# Side-chain changes in a nanobody against a CHC2-type zinc finger protein

The nanobody covered a surface formed mainly by β-strands and adjoining loops on a zinc finger CHC2-type domain-containing protein from Planctomycetia. There, a leucine, a histidine and a phenylalanine lay among small, polar and charged residues.

Target sequence: MIDPDRLRRVRNELPMAVLIAALGRDGPPSKIRDGRFIFLCPHCGEMDAAVNPRNNLGHCFACAKNLNTIDLVMRLGYDFVTAVAVLEGLLERHCSRRPKGGTTLPAR

Starting nanobody: EVQLVESGGGLVQPGRSLTLSCAASGFTSRIYAMGWYRQAPGKQRELVAAIWGDIIRYADSVKGRFTISRDNAKNSIYLQMNSLRPEDTALYYCAASGEVDGVYSEYWGQGTQVTVSS

Here is the predicted structure of the unmutated complex.
């Protein structure tokens, strides 16, 4: 059984757009439409899936399915446990690459 | 259990209007999206209009003629269909997607028939 906090982190702390970019050619094609990130739905193949940044959930308007980060990775053929491990590695890279406030000037 | 109940379908002449309604019940957690989809005989089911958070999405074929609206207090959506055409003839399904018992799922109503004919 995977620790619930590990599941929460990979679902919520790795932005879907970052995951899709990191997957490159293995992930769904994506683009910006009217200022909003969209990607090809892995379930139905329509370019009509959007991401809600407040909960990091994808929704395909063409087929009505929801998908999270784990669902995306599993569509590559990984089982659930392996998909979580893949996402944890990507999350670690994402957290290490984000600009940090380490040398940010004090606010006062 | 989850139930979606559509109403408002019927037979109308081209150029007329109809309003579809859909009420959702039985969800034990959040509904993230609701929408209208349609299927004509011999065709695949297609999006008509959907609401997901603050995002509203219309199929190109209905933009400017159809308007989706939502009443969150009633977990209900409506579809105002103006300037109806014979090509709008289809079985119209309400769909909802959300979380039930920690699992993301989508649910479909049984559909309401809209027929646009002279």
């Amino acid at each position: 059984m995977i620790d619930p906090d590990r599941l929460r982190r990979v679902r919520n702390e790795l932005p879907m757009a970052v995951l899709i970019a990191a997957l490159g050619r293995d992930g769904p094609p994506s683009k910006i439409r009217d200022g909003r990130f969209i990607f090809l739905c892995p379930h139905c193949g329509e370019m009509d899936a959007a991401v809600n940044p407040r909960n990091n959930l994808g929704h395909c308007f063409a087929c009505a399915k929801n998908l999270n980060t784990i669902d995306l990775v599993m569509r590559l053929g990984y089982d659930f446990v392996t998909a979580v491990a893949v996402l944890e590695g990507l999350l670690e890279r994402h957290c290490s690459r984000r600009p940090k406030g380490g040398t940010t000037l004090p606010a006062r | 259990e989850v139930q979606l109940v559509e109403s408002g379908g019927g037979l109308v002449q081209p150029g007329r209007s109809l309003t579809l309604s859909c009420a959702a019940s039985g969800f034990t957690s959040r509904i993230y999206a609701m929408g209208w989809y349609r299927q004509a005989p011999g065709k695949q089911r297609e999006l008509v209009a959907a609401i997901w958070g603050d995002i509203i999405r219309y199929a190109d074929s209905v933009k400017g003629r159809f308007t989706i609206s939502r009443d969150n207090a009633k977990n209900s959506i409506y579809l105002q269909m103006n300037s109806l055409r014979p090509e709008d003839t289809a079985l119209y399904y309400c769909a909802a997607s959300g979380e039930v018992d920690g699992v993301y799922s989508e649910y479909w109503g049984q559909g309401t028939q809209v027929t646009v004919s002279s």

All structures and shifts in binding described here were computed, and none was checked by experiment. Each trial altered the current lead, the best design up to that point. Residues belong to the binder unless identified as the target's.

## 1. Y32N

Tyr32 in CDR1, which rested against target Leu57, was changed to asparagine. Predicted affinity fell, and the starting design remained the lead. Asn32 still reached that leucine, and Asp54 gained a salt bridge to target Arg54. However, Ser97 lost its hydrogen bond to target Asn66 and Tyr104 left target Asn68, so the cost may have arisen indirectly, in CDR3.

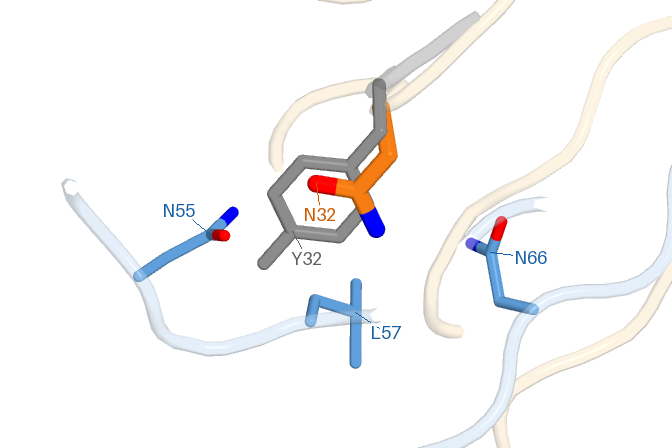
Y32N near target Leu57 and Asn66, with the old side chain gray, the new one orange and target residues blue. The close-ups each come from a single predicted structure, whose polar contacts are dashed; only those that persist from model to model count as bonds in the text.

## 2. Y32T, W52F and S97A

Tyr32, on target Leu57, became threonine, and Ser97, hydrogen-bonded to target Asn66, became alanine. Trp52 in CDR2, spanning target Ala50 to Asn52, Leu57 to His59 and Phe61, became phenylalanine. Predicted affinity rose, and all three changes were carried forward.

Phe52 covered the same patch except target Ala50. Thr32 kept its leucine contact and hydrogen-bonded to target Asn66, while Ala97 only grazed the surface. The smaller ring and the threonine may have fitted well together, although this trial could not separate their contributions.

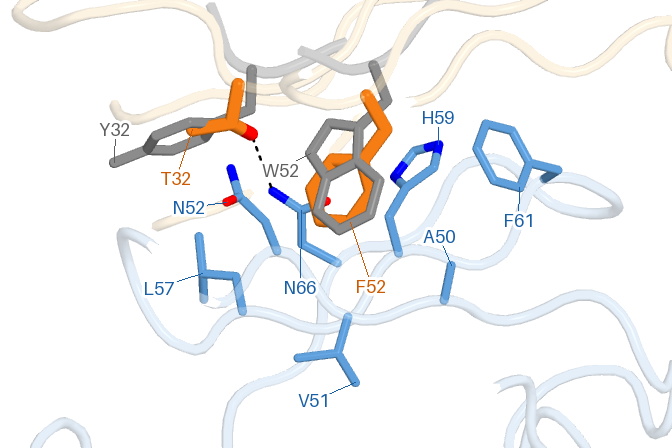
W52F and Y32T with target Asn52, Leu57, His59, Phe61 and Asn66.

## 3. D54L and R57Y

In CDR2, leucine replaced Asp54, which paired with target Arg54. Tyrosine replaced Arg57, which formed a salt bridge with target Asp48 and lay on target Phe61, near the like charge of target Arg33. The variant was far inferior by the score and was discarded. It could not be placed reliably on the target, possibly because two charge pairs had been removed together.

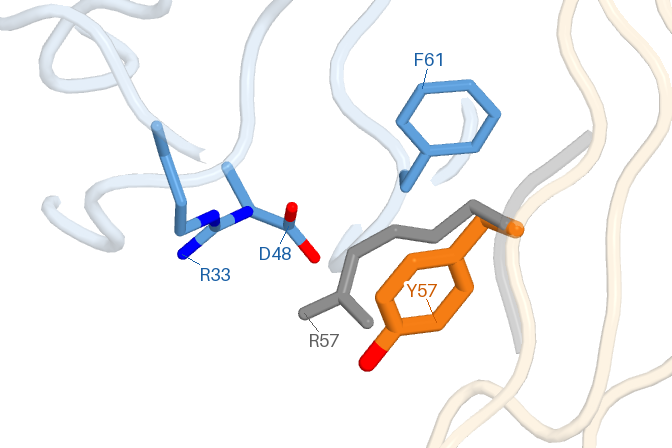
R57Y laid onto the earlier design's pose, beside target Arg33, Asp48 and Phe61.

## 4. A33V and A50S

Ala33, against target His59, became valine, and the binder's Ala50, against target Phe61, became serine. Predicted affinity decreased sharply, and both alanines were retained. No dependable binding arrangement emerged. A branched side chain may have crowded the histidine, or a hydroxyl may have been poorly accommodated against the phenyl ring.

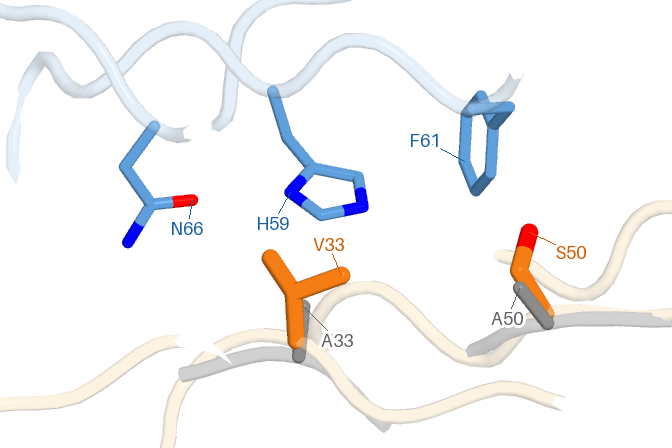
A33V and A50S superimposed on the earlier pose, with target His59, Phe61 and Asn66.

## 5. F52L

Phe52, lying across the target's strands, was changed to leucine. The modelled interaction got weaker, so the current lead stood. Leu52 touched target Ala50, Asn52, His59 and Phe61 but missed target Val51, Leu57 and Gly58, and Thr32 also lost target Leu57. A branched aliphatic group probably covered this patch less well than a flat ring.

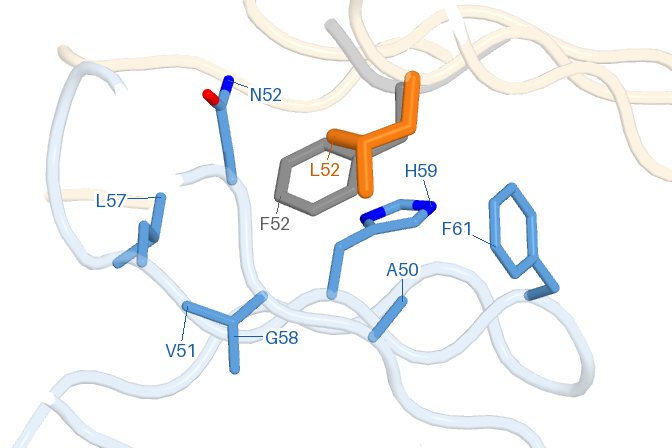
F52L among target Val51, Asn52, Leu57, Gly58, His59 and Phe61.

## 6. F52Y and R57S

Phe52 on the strand patch became tyrosine, and Arg57, the partner of target Asp48, became serine. Predicted affinity fell steeply, and neither change was kept. Tyr52 hydrogen-bonded to the backbone of target Leu57, and Tyr104 to target Asn68, but neither Tyr52 nor Thr32 packed against the leucine. Ser57 retained only target Phe61. The lost contacts apparently outweighed the new bonds, though either change could have been responsible.

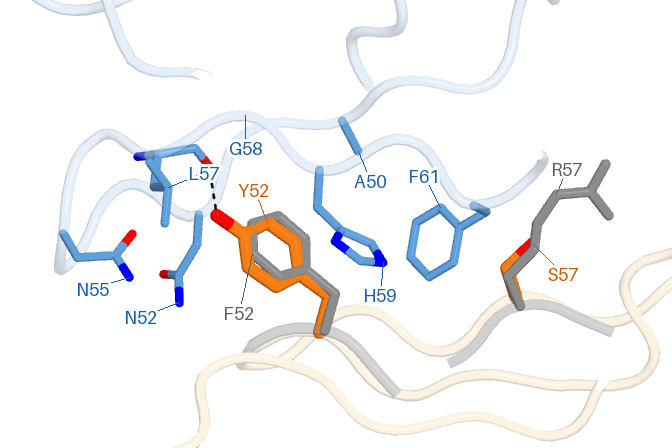
F52Y and R57S with target Asn52, Leu57, His59 and Phe61.

## 7. E106I

Glu106 in CDR3, which lay along target Lys65 and formed a salt bridge with it, became isoleucine. The modelled interaction got much weaker, and glutamate stayed. The variant had no convincing position on the target. Isoleucine cannot balance a lysine's positive charge, which plausibly accounted for the loss.

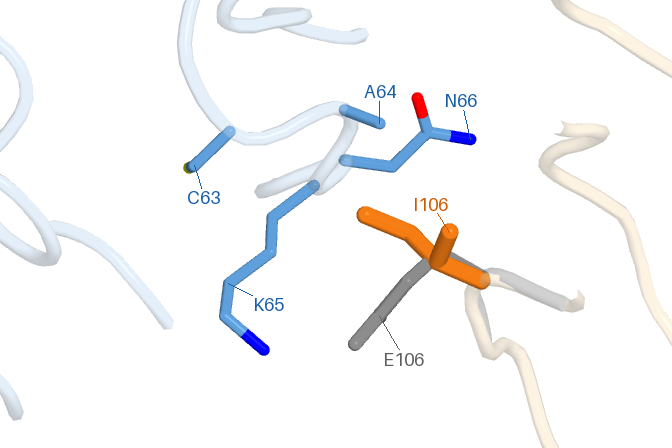
E106I overlaid on the earlier pose, near target Ala64, Lys65 and Asn66.

## 8. F52W

Phe52, whose contacts included target Leu57, His59 and Phe61, was returned to tryptophan. Predicted affinity decreased greatly, leaving the lead unchanged. Trp52 made all the same contacts and added target Ala50, but Thr32 lost target Leu57. The larger ring may have disturbed the threonine's fit, although the contacts hardly explained so large a drop. This reversal isolated an advantage for phenylalanine when Thr32 and Ala97 were present.

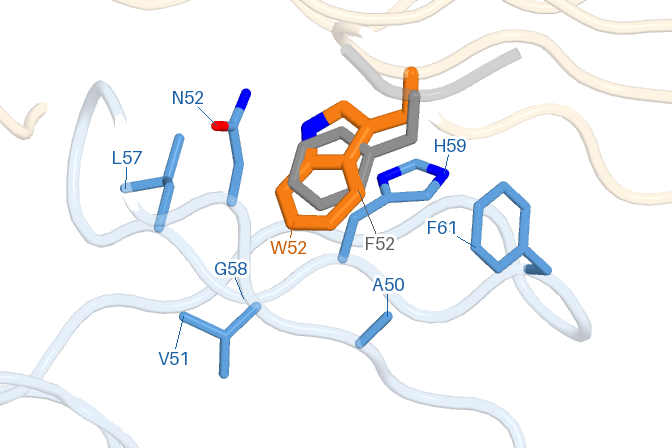
F52W against target Ala50, Asn52, Leu57, His59 and Phe61.

## 9. F52N and R57E

Asparagine replaced Phe52 on the strands, and glutamate replaced Arg57 opposite target Asp48. The variant was inferior by the score and was set aside. The new asparagine hydrogen-bonded to target Asn52 but covered less of the patch, and Thr32 again lost target Leu57. Glu57 stayed on target Phe61 while bringing negative charge near the aspartate. Both reduced packing and repulsion may have contributed.

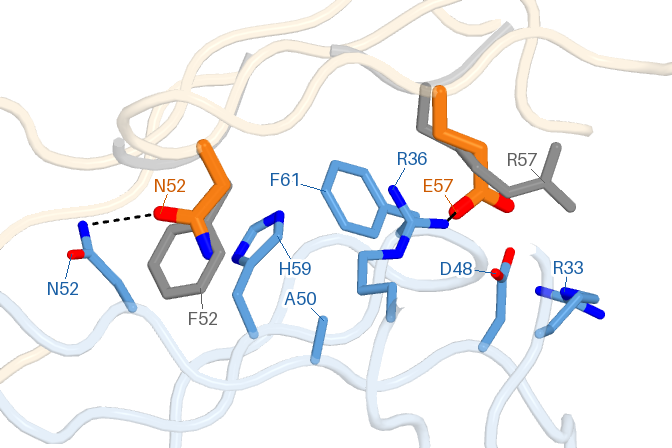
F52N and R57E with target Arg33, Asp48, Asn52, His59 and Phe61.

## 10. E106W

Glu106, paired with target Lys65, was changed to tryptophan. Predicted affinity fell sharply, and the change was dropped. As with isoleucine, no reliable complex was obtained, suggesting that even a broad aromatic surface could not substitute for the carboxylate.

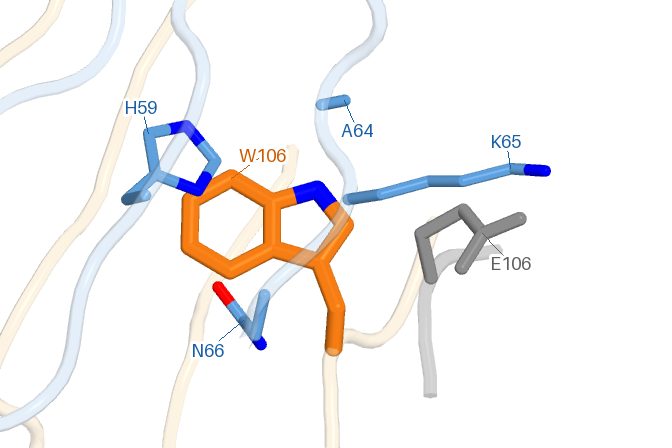
E106W near target His59, Ala64, Lys65 and Asn66.

## 11. I55N, R57D and E106L

Ile55, which touched target Arg36 and Phe61, became asparagine. Arg57 and Glu106, the partners of target Asp48 and Lys65, became aspartate and leucine. The result was far inferior by the score, and the current lead was kept. The binding geometry was too uncertain to interpret. Earlier trials suggested that losing Glu106 might have sufficed, so little could be inferred about the other changes.

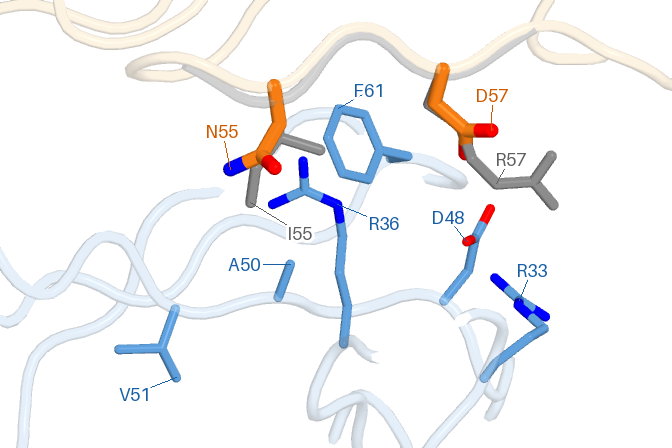
R57D and I55N laid onto the earlier pose, with target Arg33, Arg36, Asp48 and Phe61.

## 12. R57N

Arg57, in contact with target Asp48 and Phe61, was changed on its own to asparagine. The modelled interaction got much weaker, and arginine was retained. Asn57 kept the ring contact but lost the salt bridge. Arginine thus seemed valuable despite nearby target Arg33. Charge alone did not explain the size of the loss, however, since the variant with glutamate here in trial 9 had suffered less.

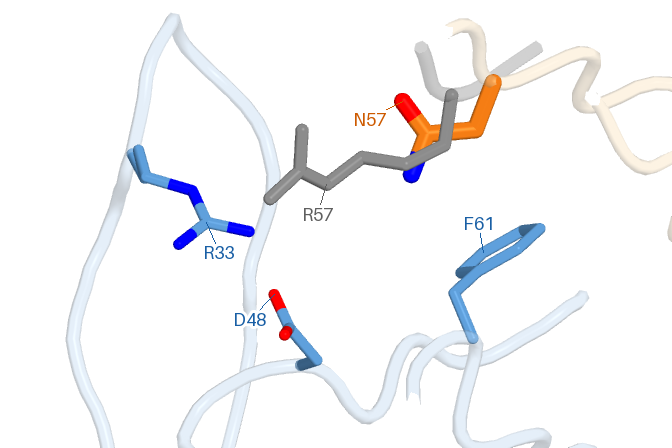
R57N beside target Arg33, Asp48 and Phe61.

## 13. T32L, I55W and A97Y

Thr32, on target Leu57 and Asn66, became leucine, and Ile55, on target Arg36 and Phe61, became tryptophan. Ala97, which brushed target His59, Ala64 and Asn66, became tyrosine. Predicted affinity decreased steeply, and none of these was adopted. No trustworthy placement was found. Because every change added bulk, crowding was a plausible cause.

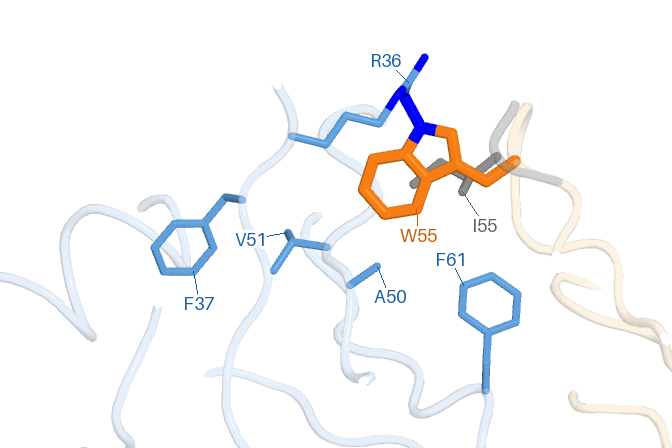
I55W near target Arg36, Phe37 and Phe61.

## 14. T32Y and A95F

Thr32, on target Leu57 and Asn66, reverted to tyrosine, while Ala95, scarcely reaching target Ala64, became phenylalanine. The variant was far inferior by the score and was rejected.

Tyr32 kept the leucine contact without the hydrogen bond. Phe95 met target His59 and Ala64, and Ala33 lost that histidine. Glu106 exchanged its salt bridge for hydrogen bonds to target Asn66, while Asp54 paired with target Arg36. The added rings seemed to have displaced better contacts than they created.

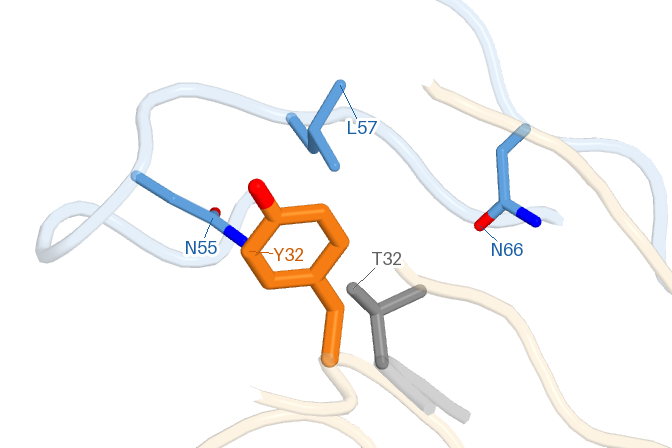
T32Y with target Asn55, Leu57 and Asn66.

## 15. R30S and G98L

Arg30 in CDR1, which had no lasting target contact, became serine. Gly98 in CDR3, which skimmed target Asn66, became leucine. Predicted affinity increased, and this variant became the current lead.

Ser30 likewise found no steady partner, but the backbone of Leu98 hydrogen-bonded to target Asn66. Tyr104 gained packing against target Leu67 and a hydrogen bond to target Asn68. Replacing flexible glycine may have steadied the loop, although a contribution from removing the arginine could not be excluded.

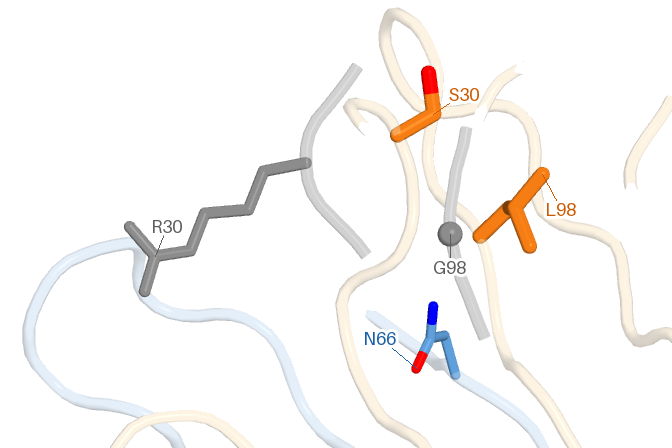
G98L and R30S, shown with target Asn66.

## 16. F52Y

Phe52, still covering the strand patch, was changed to tyrosine alone. Predicted affinity fell, and phenylalanine stayed. Tyr52 again bonded to the backbone of target Leu57 while giving up packing on target Leu57 and Gly58, and Thr32 lost its leucine contact. Accommodating the hydroxyl probably cost more than its hydrogen bond returned.

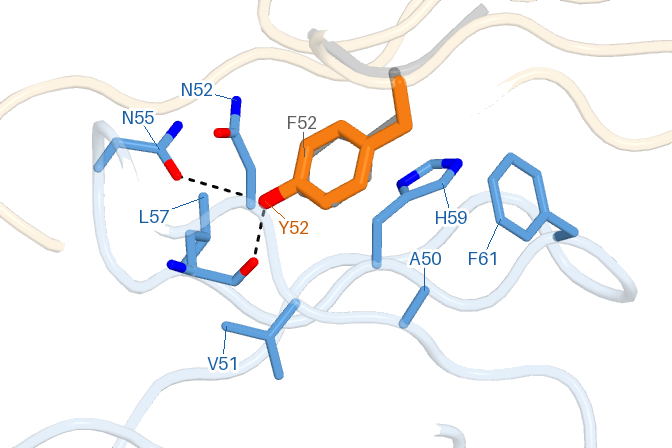
F52Y among target Val51, Asn52, Leu57, His59 and Phe61.

## 17. F52Y, R57H and G102S

Phe52 on the strands became tyrosine, Arg57 opposite target Asp48 became histidine, and Gly102, lightly touching target Arg11 and Asn68, became serine. The modelled interaction got much weaker, so the lead was unchanged.

His57 hydrogen-bonded to target Arg33, Ser102 to target Arg11 and Tyr52 to the backbone of target Leu57, while framework Leu47 reached target Phe61. These gains apparently failed to offset the lost salt bridge and the packing lost at target Val51, Leu57 and Gly58.

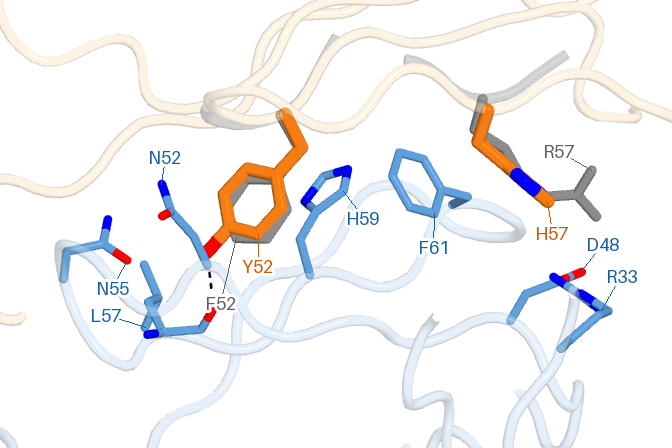
F52Y and R57H with target Arg33, Asp48, Leu57, His59 and Phe61.

## 18. Y104N

Tyr104 in CDR3, which lay against target Leu57, Asn66, Leu67 and Asn68 and hydrogen-bonded to the last of these, became asparagine. The modelled interaction got stronger, and the change was kept.

Asn104 hydrogen-bonded to target Asn66 and Asp71. The backbone of Gly102 gained a bond to target Asn68, while that of Leu98 lost its bond to target Asn66. A compact amide, able to donate and accept hydrogen bonds, probably suited this polar region better than a large ring.

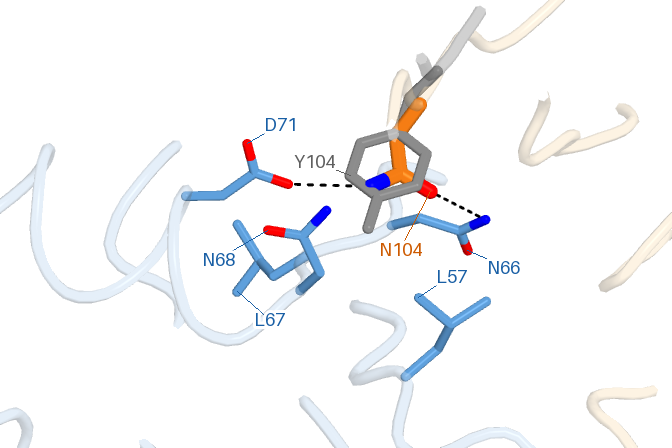
Y104N with target Leu57, Asn66, Leu67, Asn68 and Asp71.

## What the predictions favored

The best design came from trial 18 and carried R30S, Y32T, W52F, S97A, G98L and Y104N. Its predicted affinity was far above that of the starting nanobody, and its interface was modelled with confidence.

Final nanobody: EVQLVESGGGLVQPGRSLTLSCAASGFTSSITAMGWYRQAPGKQRELVAAIFGDIIRYADSVKGRFTISRDNAKNSIYLQMNSLRPEDTALYYCAAALEVDGVNSEYWGQGTQVTVSS

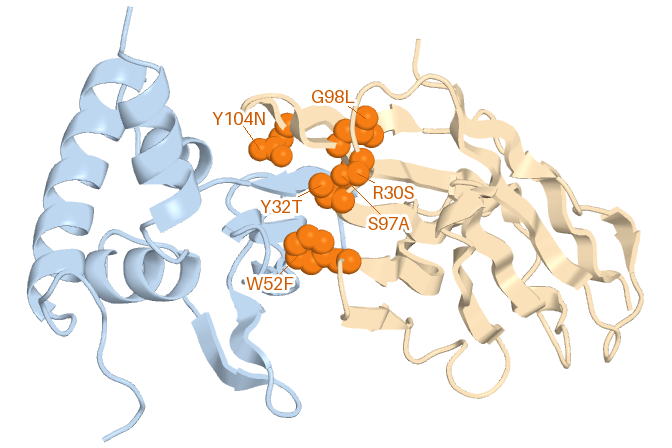
The final complex, with the target pale blue, the binder pale orange and side chains differing from the start as orange spheres.

On the patch around target Leu57, His59 and Phe61, the predictions favored phenylalanine at binder position 52. Every replacement, whether larger, smaller or more polar, also separated Thr32 from target Leu57. Threonine at position 32 appeared to suit its site by combining that packing with a hydrogen bond to target Asn66. Small Ala33 and Ala50 and aliphatic Ile55 extended the nonpolar contact, though they were tested only in combinations. Framework Tyr37 and Trp108 also met the target but were never varied.

Around this patch, the predictions favored arginine at position 57 opposite target Asp48, glutamate at 106 opposite target Lys65, and asparagine at 104 against target Asn66 and Asp71. Ser30 and Leu98 were favored as a pair. The predictions disfavored hydrophobic residues at 106, combinations adding bulk at 32 and at 95 or 97, and hydrogen bonds gained at the expense of the packing made by Phe52.